# Replacements in a minibinder against a CBS domain-containing protein

The binder covered one face of a helix and the adjoining loops on its target, a CBS domain-containing protein from bacterial candidate phyla. This surface mixed hydrophobic, polar and charged side chains.

Target sequence: MKVRDIMTKDLTSIEKEISVKELIFILNSSGTTSVPVVDDEEKLIGFISESDIIKAALPGYFELLDGIAFIPDMNQLSKKLVQIEDDAIEKYMQREVVWVYDDDDDLQVADMMIRKNIRNIPVVNREGHLVGVVTRINLVQQLL

The starting design, a helical minibinder of 79 residues: SRRERSDRRLALLEQIADLLAEEFGNSSRNPVDAAIAARDRDGDLYSGLVEQALRFLRRDARRSRSPRAAELYRRAANI

Structure prediction before any mutation:
Amino acid sequence: MKVRDIMTKDLTSIEKEISVKELIFILNSSGTTSVPVVDDEEKLIGFISESDIIKAALPGYFELLDGIAFIPDMNQLSKKLVQIEDDAIEKYMQREVVWVYDDDDDLQVADMMIRKNIRNIPVVNREGHLVGVVTRINLVQQLL
Amino acid sequence: SRRERSDRRLALLEQIADLLAEEFGNSSRNPVDAAIAARDRDGDLYSGLVEQALRFLRRDARRSRSPRAAELYRRAANI
Repeated sequence: MKVRDIMTKDLTSIEKEISVKELIFILNSSGTTSVPVVDDEEKLIGFISESDIIKAALPGYFELLDGIAFIPDMNQLSKKLVQIEDDAIEKYMQREVVWVYDDDDDLQVADMMIRKNIRNIPVVNREGHLVGVVTRINLVQQLL
Repeated sequence: SRRERSDRRLALLEQIADLLAEEFGNSSRNPVDAAIAARDRDGDLYSGLVEQALRFLRRDARRSRSPRAAELYRRAANI
């Protein structure tokens, strides 16, 4: 089957100019940890998650690959979160987004999602417009 | 005031989101619900989330088969 035959078309997206604080309220209300970022023409331009915000607040946390202790305390974390809360999410969003085409094969997408441990993958048309999302539940539902 | 404008706009956006959710699905509610959660907090945050909800619903309001959704959207945008 094609991705467009199984994808969820009902999705929340955001624009790159919203603040970090606004993003947090949107993520909480939608019950998700990540959202796609689109431009004025609904083209997919980025992706942002709660992990991206934590990385912005505690940059050494993700850069310390060998497990040597990074020393942020909760006071330092709190101060940094306050410092960035009014920043536009464009500053922190991932621009190299993993996505699929709506005419891609569903089995190829399932394989990619498993291998890359991806829960949700944005779907675009050939012009780059965001048209949906494929979730693990979409794939499981096909087996029933 | 800015707060009063946001309150009037939000009331219309709630009606719009309900109509659009029946036609297109429930994610129409998410930016509206975010604004509701912020209503009694930071006024700039609240107003910003109302504006984001307006921008998010524009797409679905434009393609909706419901004349009422399109009319409510024009009213919300003109506040």

All structures, and all judgments of whether binding rose, fell or held, were computed rather than measured. Each round began from the working design, the best found up to then. Replacement positions refer to the binder.

## Round 1: D to F at position 42

D42, in the binder loop between helices 2 and 3, formed a salt bridge with target K21. With F there, the binder was predicted to bind far worse. The complex could not be modelled reliably. An aromatic ring cannot supply the negative charge that paired with the lysine, which probably explained the loss.

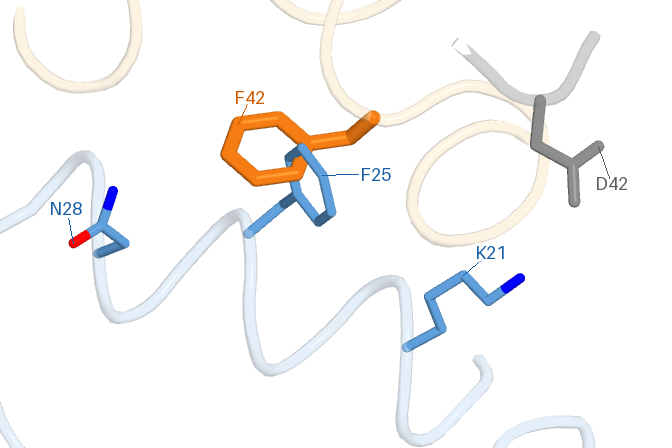
D to F at position 42, overlaid on the earlier pose near target K21 and F25, with the old side chain gray, the new one orange and target residues blue. Each close-up shows one of several predicted models, with close polar atoms joined by dashes; only those that persist from model to model count as bonds in the text.

## Round 2: D to E at position 33, D to N at 42, L to Y at 45

Binder D33 grazed target S29, D42 paired with target K21, and L45 lay against target K21, E22 and F25. Predicted affinity for the combination was severely compromised, and its placement was uncertain. Removing the charge at 42 again was a plausible cause, though the bulkier tyrosine or longer glutamate could also have contributed.

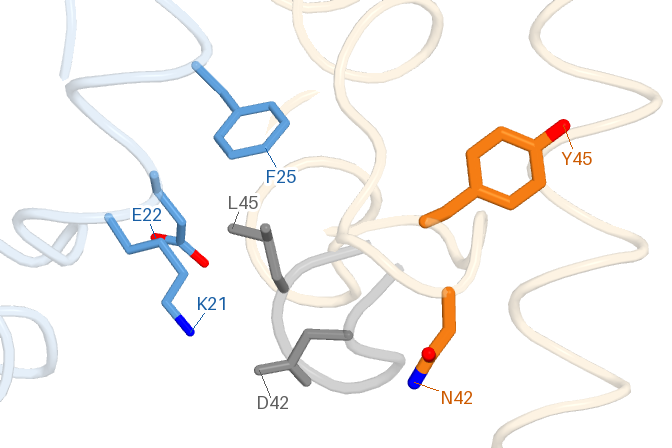
L to Y at position 45 and D to N at 42, overlaid on the earlier pose near target K21, E22 and F25.

## Round 3: S to R at position 27, F to V at 56, L to A at 72

Binder S27 hydrogen-bonded to target D10 and the backbone of target L11. Binder F56 rested on target T12 and S13, while L72 had no lasting contact. The result was a far looser predicted binder than the working design, with no dependable binding geometry. Arginine may have crowded the serine's site, and valine offered less packing surface than phenylalanine.

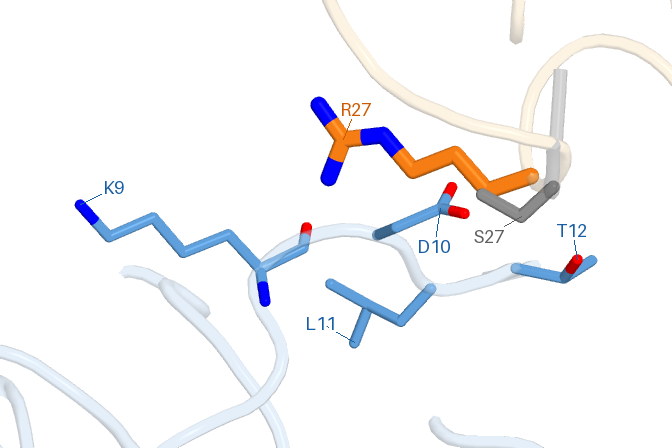
S to R at position 27, overlaid on the earlier pose near target D10 and L11.

## Round 4: L to A at position 13, S to A at 27, R to E at 68

Of these binder residues, only S27 held the target steadily, at D10 and L11. This variant was expected to bind much more weakly and had no trustworthy pose. Alanine lacks serine's hydrogen-bonding hydroxyl, but the other replacements might also have unsettled the binder's fold.

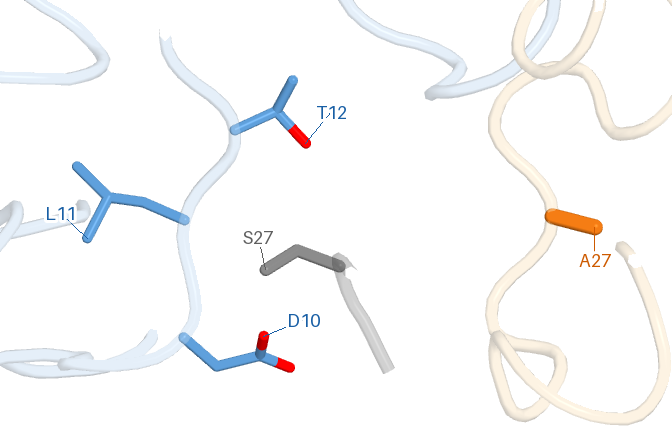
S to A at position 27, overlaid on the earlier pose near target D10, L11 and T12.

## Round 5: F to M at position 24, N to Q at 30, R to H at 59

Binder F24 brushed target D10, and R59 leaned on target E42. Binder N30 hydrogen-bonded to target T12 and S29 and lay against target S30. The prediction was sharply reduced binding, with the interface left unresolved. Glutamine's extra length may have misplaced the amide, and histidine is a weaker partner for glutamate than arginine is.

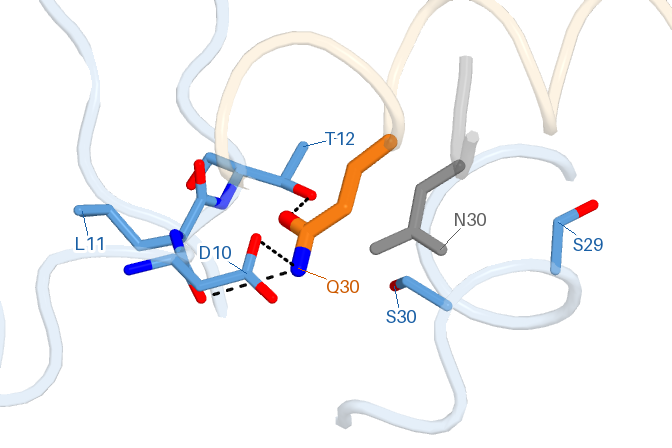
N to Q at position 30, near target T12, S29 and S30.

## Round 6: N to Y at position 30, R to M at 41, L to Y at 45

Binder N30 linked target T12 and S29, while R41 and L45 both touched target F25. Bearing these replacements, the binder was predicted to bind far less strongly, and no convincing complex emerged. Either tyrosine might have been too large for its site, though neither was tested alone.

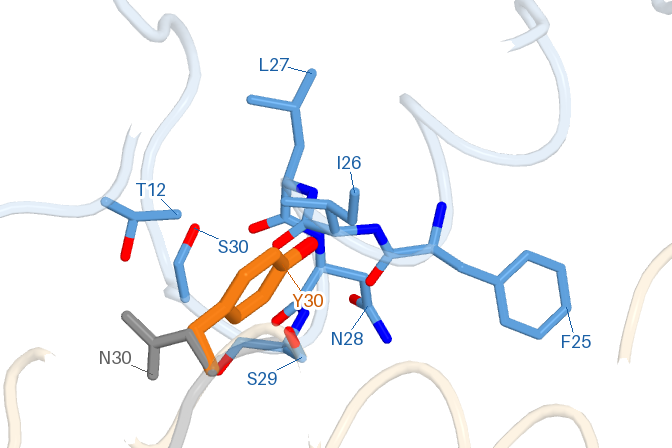
N to Y at position 30, overlaid on the earlier pose near target T12, S29 and S30.

## Round 7: S to V at position 27

Binder S27 still had its hydrogen bonds to target D10 and L11. With valine alone, the binder ended up binding worse in the prediction. V27 only skimmed target D10. Binder N26 gained contact with target K9 but lost its backbone hydrogen bond to D10, while binder N30 and A34 let go of target S29 and F25, respectively. The small polar serine apparently helped seat helix 2.

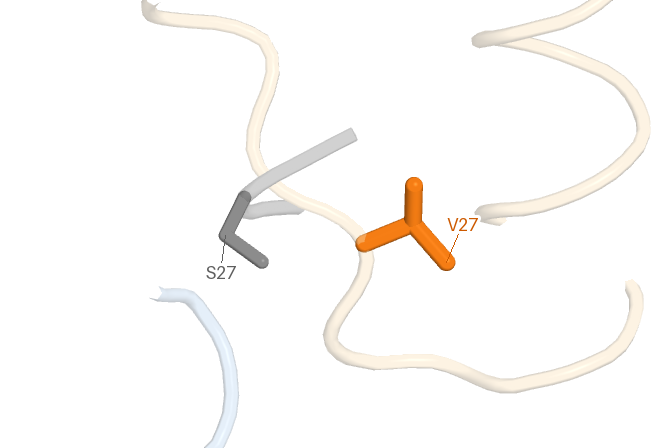
S to V at position 27, with the old binder laid onto the new pose.

## Round 8: L to R at position 49

L49, on binder helix 3, nestled among target E22, F25 and I26. Predicted affinity with arginine was badly compromised, and the binder could not be placed with confidence. Although target E22 offered an opposite charge, burying arginine against the hydrophobic pair was probably too costly.

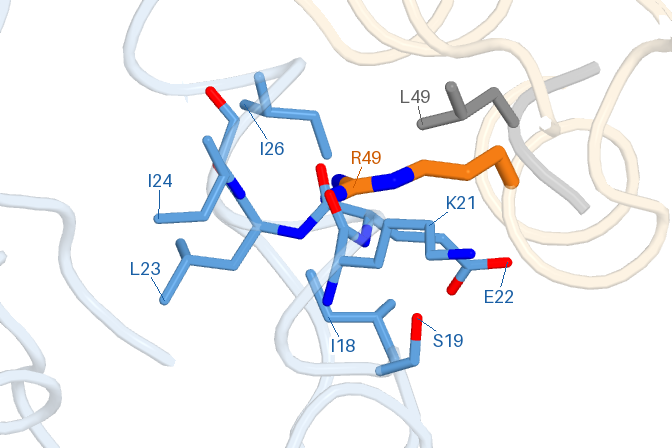
L to R at position 49, overlaid on the earlier pose near target E22 and I26.

## Round 9: P to F at position 31, G to R at 48, A to L at 61

Binder P31 rested on target T12, G48 hardly reached target E22, and A61 had no stable contact. These replacements gave a far tighter predicted binder, which became the working design.

Binder F31 kept target T12 and reached I26, R48 formed a salt bridge with target E22, and L61 stayed off the target. Binder R59 gained a hydrogen bond to target S13, while R41 and R55 lost their packing on target F25 and E15, respectively. More hydrophobic coverage and the new charge pair probably helped, but their shares could not be separated.

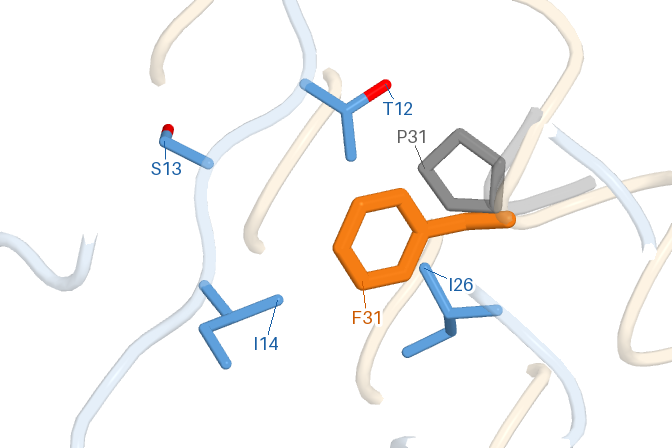
P to F at position 31, near target T12, I14 and I26.

## Round 10: A to I at position 38, L to I at 49, Q to N at 52

Binder A38 sat against target F25, L49 against target E22, F25 and I26, and Q52 against target I18. The variant was computed to bind much more weakly, with no reliable pose. Isoleucine branches close to the backbone, so it may have fitted poorly around target F25 and suited the helices less well.

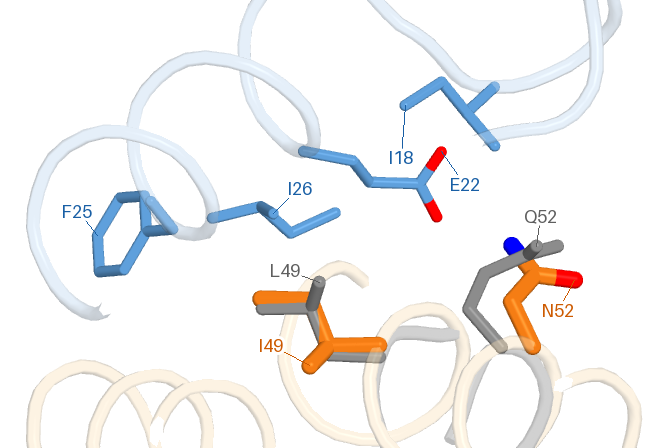
L to I at position 49 and Q to N at 52, overlaid on the earlier pose near target I18, F25 and I26.

## Round 11: S to D at position 6

S6, in binder helix 1, made no regular contact with the target. The replacement did essentially nothing to predicted binding and was not kept. D6 also stayed clear, presumably too distant for its charge to matter.

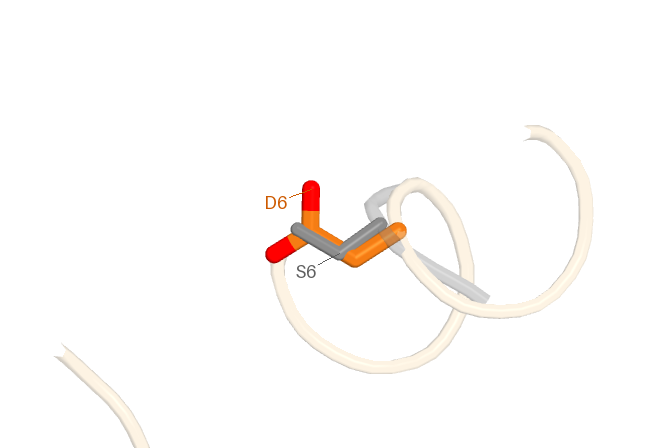
S to D at position 6, with no target residue close enough to draw.

## Round 12: S to A at position 28

S28, in binder helix 2, only brushed target D10. Bearing alanine, the binder was predicted to bind far less strongly. A28 had no steady contact, and neighbouring S27 lost its hydrogen bonds and packing with target D10, although binder R55 regained packing on target E15. S28 may have acted indirectly, by positioning the start of its helix.

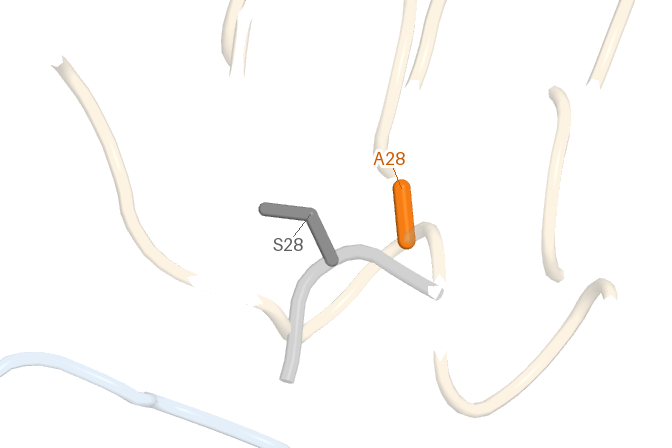
S to A at position 28, with no target residue close enough to draw.

## Round 13: D to L at position 60

D60, on binder helix 3, had no persistent target contact. With leucine, the binder was predicted to bind better, and this became the working design.

L60 settled against target L11, as did binder F24, F56 and R63. Binder N26 and S27 gave up their hydrogen bonds to target D10. Swapping a charge for a hydrophobic side chain seemingly let a cluster close around target L11, outweighing those bonds.

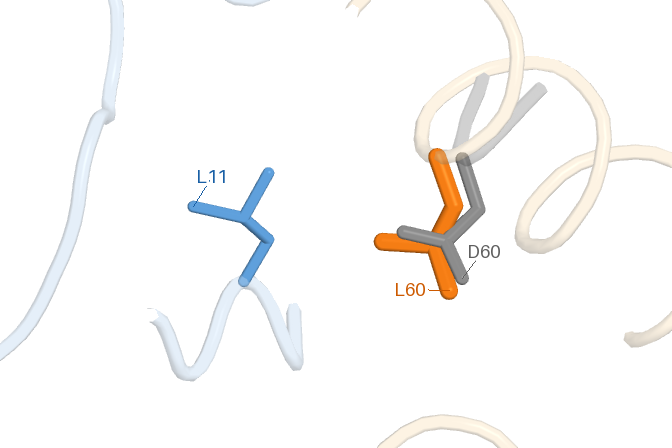
D to L at position 60, beside target L11.

## Round 14: S to Y at position 27, A to F at 38, L to F at 45

Binder S27 now simply rested on target D10, A38 on target F25, and L45 on target K21, E22 and F25. Predicted affinity was compromised. The new rings kept those partners, and Y27 added target T8. However, binder A34 and A37 lost target F25, and D42 lost its salt bridge to target K21. The added bulk probably propped the surfaces apart.

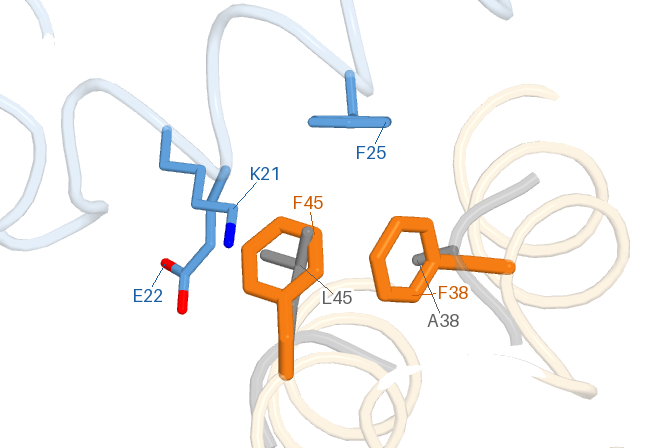
L to F at position 45 and A to F at 38, near target K21, E22 and F25.

## Round 15: Q to N at position 52

Binder Q52 lay against target I18. With asparagine, the predicted binding was about as tight as the working design's, and the replacement was not kept. N52 traded that packing for a hydrogen bond to target E22, and binder R55 packed against target E15. This apparently even exchange suggested that the isoleucines were the likelier problem in round 10.

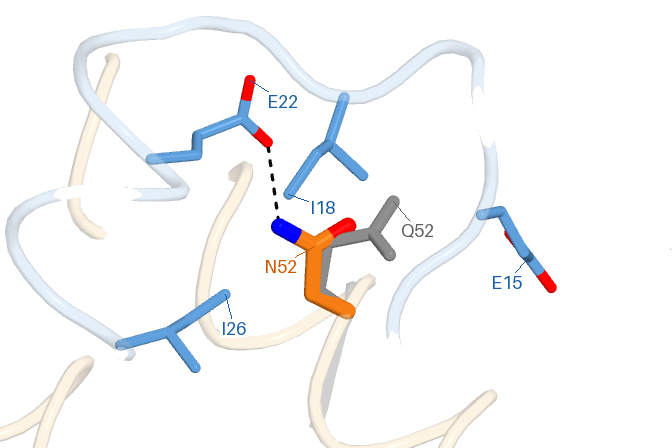
Q to N at position 52, near target I18 and E22.

## Round 16: E to K at position 23

E23, on binder helix 1, grazed target K9. The lysine variant was expected to bind about as strongly and was not carried forward. K23 also hardly met target K9, so the charge reversal probably lay too far out to count.

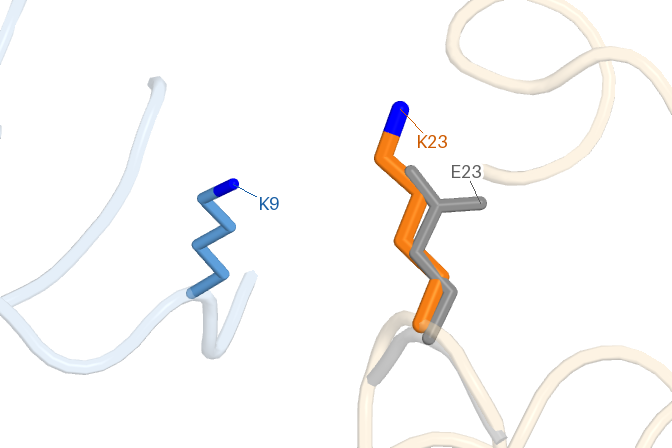
E to K at position 23, near target K9.

## The resulting design

The best design came from round 13 and carried P to F at position 31, G to R at 48, D to L at 60 and A to L at 61. It was predicted to bind far better than the start, with a confidently modelled interface.

Final sequence: SRRERSDRRLALLEQIADLLAEEFGNSSRNFVDAAIAARDRDGDLYSRLVEQALRFLRRLLRRSRSPRAAELYRRAANI

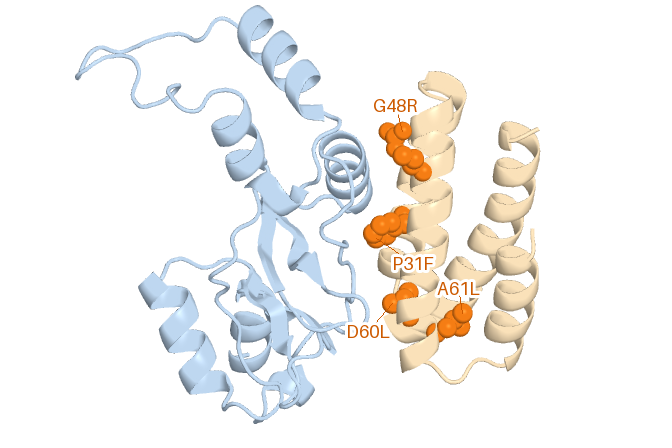
The final complex, with the target pale blue, the binder pale orange and the side chains that differ from the start as orange spheres.

## What this target wanted from a binder

The predictions favored close hydrophobic packing on two patches. Around target F25 and I26, the binder had small alanines at 34, 37 and 38 and leucines at 45 and 49, with F31 reaching target I14 and I26. Around target L11, leucine at 60 joined binder F24 and F56.

Complementary charges bordered these patches. Binder D42 paired with target K21 and R48 with target E22, while arginines at 55, 59, 62 and 63 met target E15 or E42. Short polar residues were favored at binder positions 27, 28 and 30, although the hydrogen bonds from S27 to target D10 were dispensable once L60 was present.

The predictions argued against removing the charge at 42, putting arginine at 49, or replacing the serines at 27 and 28. Bulkier or differently branched residues at 38, 45 and 49 also fared poorly, though that evidence came mostly from combined replacements. Positions 6, 23 and 52 tolerated the single changes tried.